The target is a Bacteroides plasmid stabilization system protein of the RelE/ParE family: MKIKTYPETTQELRKIAAFCKQQWSIEIAHRLIETYQRNKKRLSSNSYMAPIEPLLVNREYVYRGLLIHKYCKVIYRIDETAGIIYIVDVWDTRREPHEI

The starting design is a 93-residue minibinder: MLRRILRRFRRLARRLLHVLRTGVFDDDDTIQATTDAVGQITSLQLTIDDAIDNDDDLTEDEKRRIARQVRRTLRRIVRDYRRVMRRVRRARQ

Computed backbone of the complex, before any changes:
Amino acid sequence: MKIKTYPETTQELRKIAAFCKQQWSIEIAHRLIETYQRNKKRLSSNSYMAPIEPLLVNREYVYRGLLIHKYCKVIYRIDETAGIIYIVDVWDTRREPHEI
Amino acid sequence: MLRRILRRFRRLARRLLHVLRTGVFDDDDTIQATTDAVGQITSLQLTIDDAIDNDDDLTEDEKRRIARQVRRTLRRIVRDYRRVMRRVRRARQ
């Protein structure tokens, strides 16, 4: 399946990576980005690998949450008809989830 | 958009790899400028990923090849940066 990423997702991931760089190191921030990229690739071949996100039930779309790091969860939805996975948000799991 | 972003990435990566291999890191301004450049190029990786995902002209094989090349280059930069910074820390003990 193809991956499409919302611009807001990339901005949020930049914030998380910038926090990792400031708090720890460039190496930790780079490792987070590599982990995200690796898991994004896994989603394209295994779109149902993550559970339905319990904080986003009863929404217009079915959202799934893939925990890729202790501090980072990827929120996505599947458009089976289009053959596209939309990555709609990334959550910093140390903070409360923001509204989608 | 992807072509322009890749051109910037390759130019920055080439310069940075040269500096990391041959540079002298005995002053704070040079160390800070190098650290900032490594941060900039690792952040640019996310912009490249979006541009690849949104490109409608490239085949999936071409997208995979470009992504692999970018990832490989960044791993080398971060590895070389880490080696330089270990040497700097030792020299300052």

The site is largely helical, and the binder covers it mainly with helix 2. Binder L46 rests against target L13, R14 and I33, while V38, T42 and Q45 lie on target I26, H30 and I33, respectively. Binder Q45, T47 and D50 hydrogen-bond to target Q37, R14 and T10, and D53 and D56 pair with target K40 and K4. From helix 3, binder R75, V78, Y81 and R82 cover target I26, E27, H30 and E34.

All structures and effects on binding described here come from computational prediction, not laboratory measurement. Each step makes one or more swaps in the incumbent, the best binder so far.

## Step 1: S43Q+L46E

The predicted effect of S43Q+L46E on binding is strongly unfavorable. In the incumbent, S43 only grazes target R14, but L46 sits against target L13, R14 and I33. The variant cannot be placed reliably on the target. Forcing a carboxylate into that largely hydrophobic patch is the likelier problem, though the swaps are not separated.

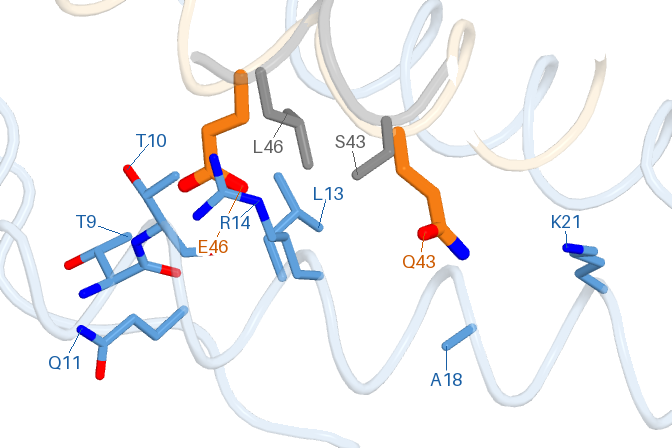
S43Q+L46E laid onto the earlier pose near target L13, R14 and K21, with old side chains gray, new ones orange and target residues blue. Throughout, dashed lines are the polar contacts of just the one model drawn; the text goes by what most predictions agree on, which may be fewer bonds.

## Step 2: D53M+R82M

D53M+R82M against the incumbent: a large predicted advantage to the incumbent. Binder D53 normally forms a salt bridge with target K40, and R82 leans on target E27. With both charges removed, no dependable pose emerges. Lost charge complementarity is a plausible cause, and either swap could be responsible.

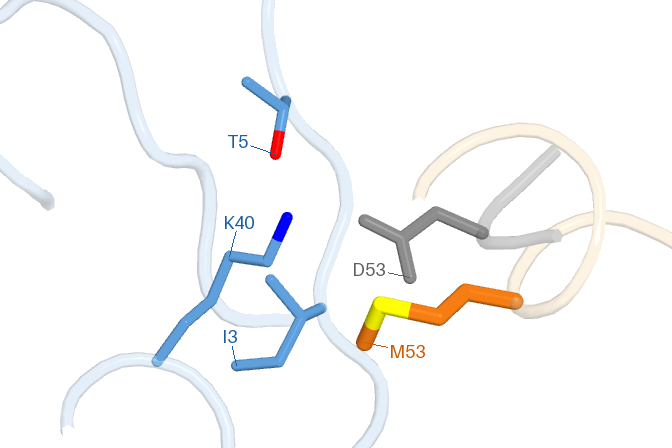
D53M beside target I3, T5 and K40.

## Step 3: V38E+N54Y

The binder bearing V38E+N54Y is predicted to engage the target far less tightly than the incumbent does. Beforehand, V38 covers target I26 and N54 just reaches target K4; afterward, the binding mode is uncertain. A charge facing isoleucine may be costly, as may a bulky ring at position 54.

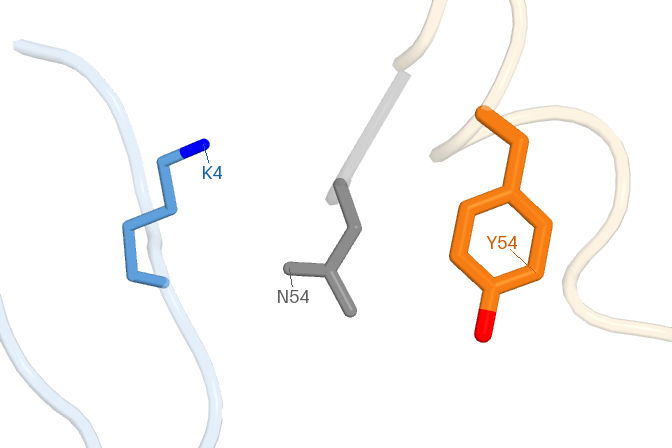
N54Y laid onto the earlier pose, near target K4.

## Step 4: S43D

Taken alone, S43D is expected to bind more tightly than the incumbent, and it is carried forward. Where serine brushes target R14, aspartate makes a backbone hydrogen bond with it and a salt bridge with target K21. Farther along, binder N54 gains a hydrogen bond to the backbone of target T5. The benefit may therefore lie in how the whole helix settles, rather than in the new charge itself.

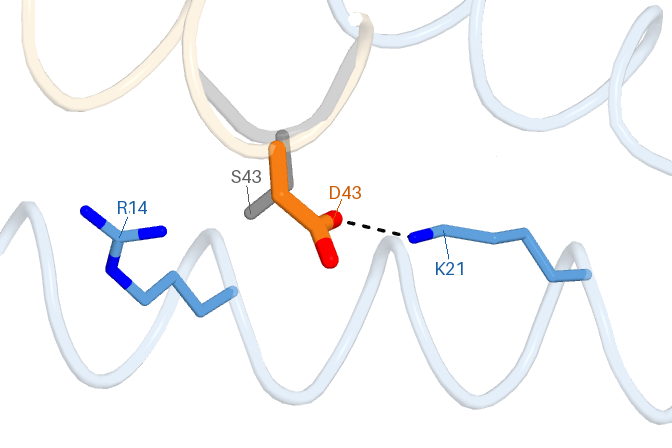
S43D with target R14 and K21.

## Step 5: D53N

For D53N, the computed verdict on binding is strongly unfavorable. In the incumbent, D53 hydrogen-bonds to target T5 and pairs with target K40, whereas asparagine only skims target I3, T5 and K40. Because the two side chains are almost the same size, the comparison suggests that the carboxylate is what matters here.

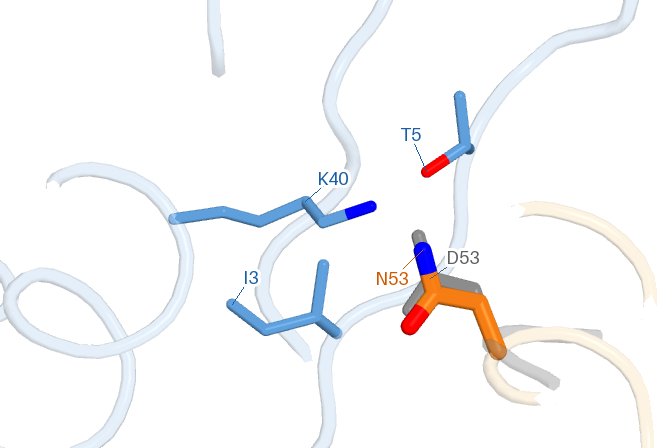
D53N near target I3, T5 and K40.

## Step 6: L46Y+D49E

L46Y+D49E versus the incumbent: in modelled binding, the incumbent leads by a wide margin. Tyrosine keeps target R14 and I33 but trades L13 for A17. Glutamate rests on target Q37, without the bridge that D49 makes to target K40. Nearby bonds rearrange, and binder D53 loses its hydrogen bond to target T5. Either larger side chain could be pushing helix 2 out of position.

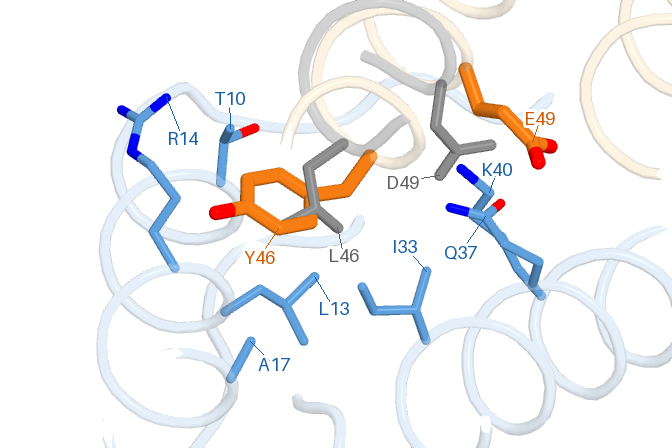
L46Y+D49E among target L13, R14, A17, I33, Q37 and K40.

## Step 7: Y81H

With Y81H, the binder is predicted to hold the target about as tightly as the incumbent, which stays. Tyrosine lies against target I26, and the smaller histidine hardly reaches it. Binder D49 also shifts from target K40 to Q37. Close contact from position 81 thus seems dispensable.

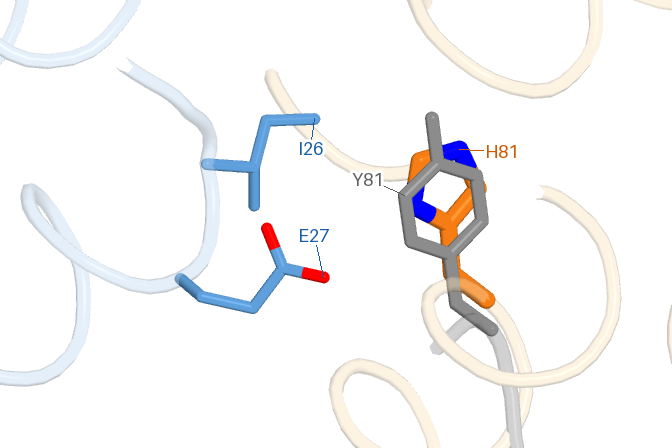
Y81H next to target I26 and E27.

## Step 8: T42Y

On its own, T42Y is expected to bind less tightly than the incumbent. Threonine sits loosely among target K21, I26, H30 and I33, and tyrosine presses more firmly on I26 and H30. However, binder Q45 comes away from target I33, and D43 switches its bridge from target K21 to R14. The rigid ring may be too bulky to fit without disturbing its neighbors.

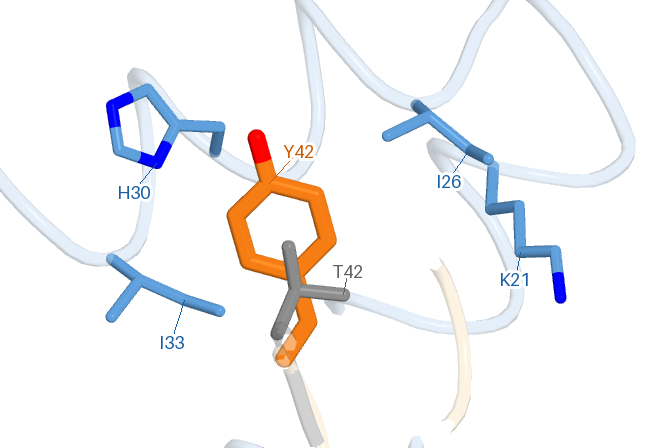
T42Y amid target K21, I26, H30 and I33.

## Step 9: A67R

The predicted effect of A67R on binding is neutral, and the swap is dropped. Neither side chain at this helix 3 position makes lasting contact with the target, which probably explains the indifference. Binder D49 gains some packing against target Q37, without evident benefit.

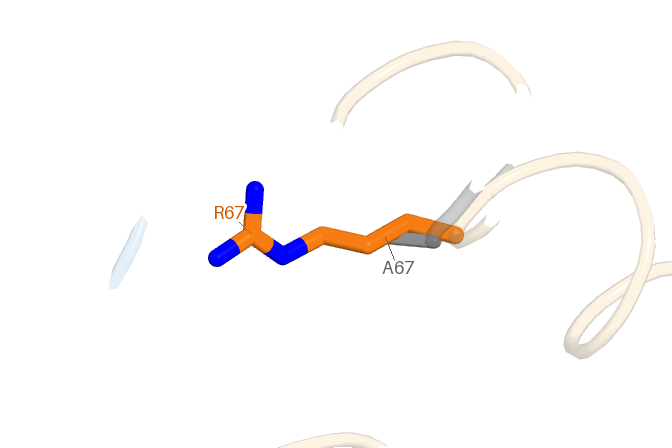
A67R, with no target residue close enough to draw.

## Step 10: L74R+V78R

L74R+V78R against the incumbent: predicted binding heavily favors the incumbent. Originally, L74 grazes target H30 and V78 rests on target E27 and H30. Both arginines bridge to target E34, and R78 also pairs with target E27. Meanwhile, binder L46 loses target L13 and Q45 loses target I33. Two long cations a turn apart may crowd each other, costing more than their salt bridges return.

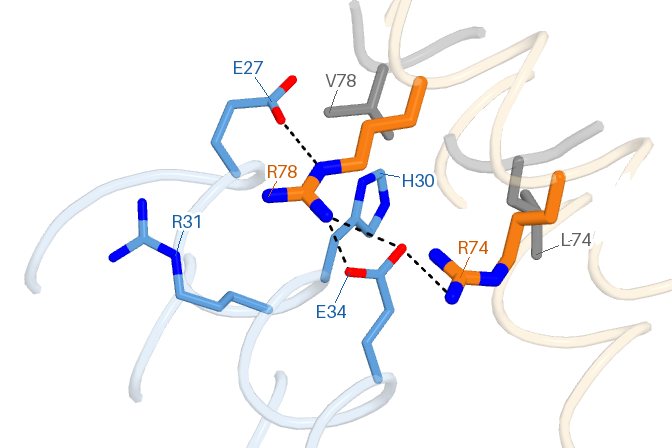
L74R+V78R with target E27, H30, R31 and E34.

## Step 11: V38I+V78R

The binder carrying V38I+V78R is modelled to bind about as tightly as the incumbent, so neither swap is kept. Isoleucine covers target I26 as valine does, while R78 lies on target H30 and pairs with E34. Binder L46 and Q45 lose the same contacts as in step 10, so those losses alone cannot explain that result. Suspicion falls on L74R, alone or combined with V78R.

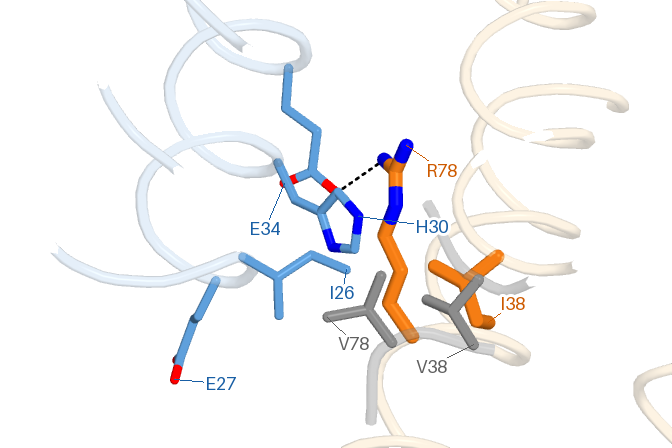
V38I+V78R with target I26, E27, H30 and E34.

## Step 12: H18R

By itself, H18R is expected to bind about as tightly as the incumbent, and it is not retained. This helix 1 position has no persistent target contact with either residue. Binder D43 exchanges target K21 for R14 as its partner, apparently an even trade.

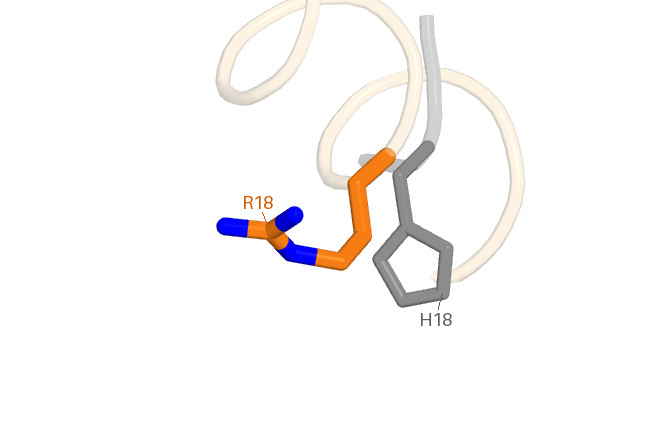
H18R, with no target residue within drawing range.

## Step 13: T42L

For T42L, the computed call on binding is favorable, making this variant the incumbent. Leucine turns threonine's glancing contact with target H30 into proper packing. Binder D43 moves from target K21 to R14 and D53 settles against target K40, although Q45 loses its hydrogen bond to target Q37. Leucine plausibly fills space that threonine leaves open, without tyrosine's rigid bulk.

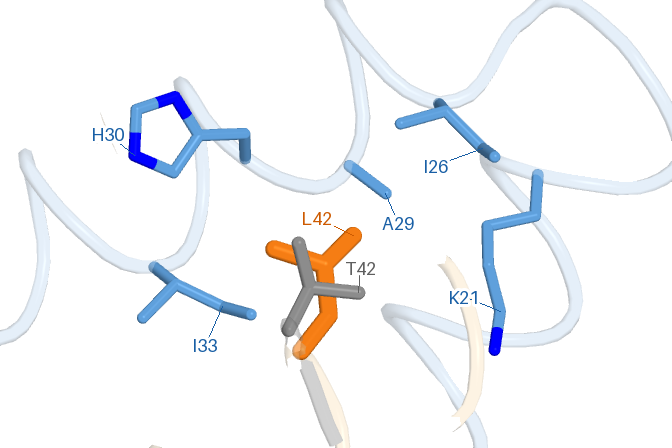
T42L among target K21, I26, A29, H30 and I33.

## Step 14: D50G+L74V

D50G+L74V versus the incumbent: the predicted advantage goes to the variant, and both swaps are kept. Glycine gives up aspartate's hydrogen bond and packing with target T10, while V74, like leucine, only brushes target H30. Binder T47 loses its bond to target R14, but L42 gains target I26 and A29, and D36 bridges to target K21. Trimming side chains may let the helix seat better, though neither swap can be credited separately.

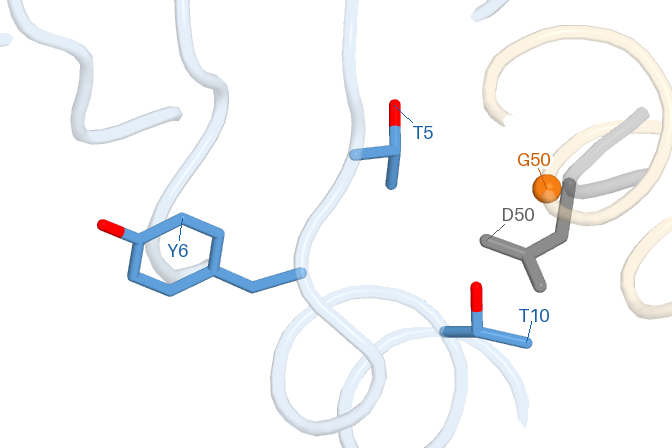
D50G near target T5, Y6 and T10.

## Step 15: D43G

The binder bearing D43G is predicted to engage the target about as tightly as the incumbent, so D43 stays. Packing and a salt bridge with target R14 give way to a backbone hydrogen bond. Binder T47 regains its own bond to that arginine, and V78 reaches target I26. These contacts may compensate; in this background, the charge appears optional.

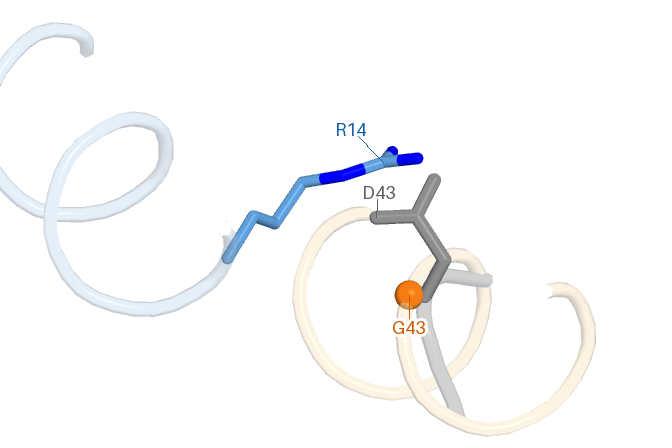
D43G beside target R14.

## Step 16: D43W

Taken alone, D43W is expected to roughly match the incumbent's binding, and it is set aside. Tryptophan gives up the salt bridge but spreads across target R14, A17, A18 and K21. With glycine, aspartate and tryptophan faring alike, this position probably has room to spare.

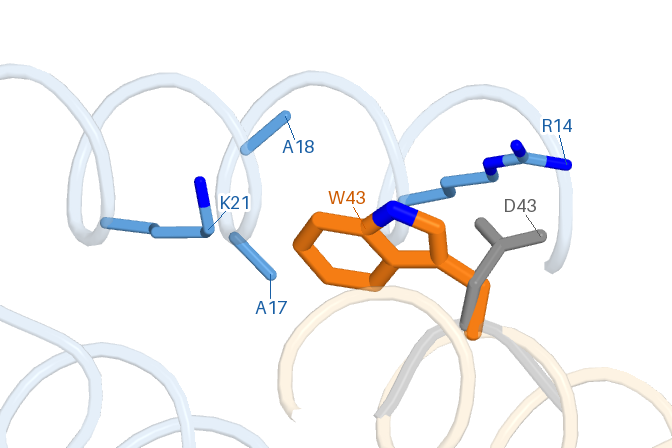
D43W alongside target R14, A17, A18 and K21.

## Step 17: K63Y

The predicted effect of K63Y on binding is strongly unfavorable. Neither residue makes steady contact with the target, so local contacts do not explain the result. Elsewhere, binder D36, Q45 and D49 lose interactions with target K21, I33 and Q37, while R10, R14 and L17 of binder helix 1 meet target Q37, E34 and H30. That pattern suggests a changed binding orientation.

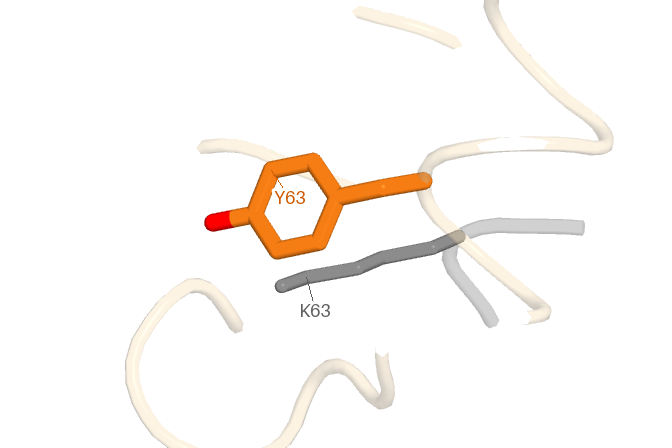
K63Y, with the old binder laid onto the new pose and no target residue near enough to draw.

## The resulting design

The best design carries T42L+S43D+D50G+L74V and is predicted to bind far better than the start, with a confidently modelled interface: MLRRILRRFRRLARRLLHVLRTGVFDDDDTIQATTDAVGQILDLQLTIDGAIDNDDDLTEDEKRRIARQVRRTVRRIVRDYRRVMRRVRRARQ

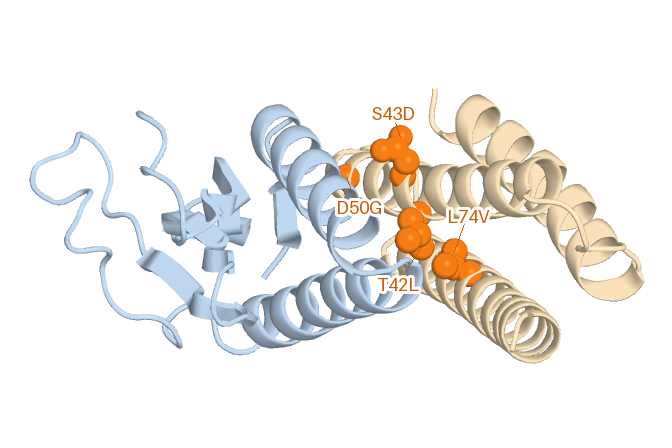
The whole final complex, with the target pale blue, the binder pale orange and side chains that differ from the start as orange spheres.

The predictions favor a helix 2 with aliphatic side chains at its center: L46 against target L13, R14 and I33, L42 against target I26, A29, H30 and I33, and valine or perhaps isoleucine at 38 over target I26. Acidic residues flank this patch. The evidence is clearest for D53, which engages target T5 and K40, while D36, D49 and D56 pair with target K21, K40 and K4. Helix 3 adds support, including R75 on target E34 and V78 on target H30.

Binder position 43 accepts very different sizes, although aspartate outranks serine, and 81 tolerates histidine. Smaller residues at 50 and 74 are favored as a pair. The predictions argue against neutralizing D53 or placing tyrosine at 42 or 63. Less certainly, since these swaps come with partners, they also discourage glutamate at 38, glutamate or tyrosine at 46, and arginines at both 74 and 78.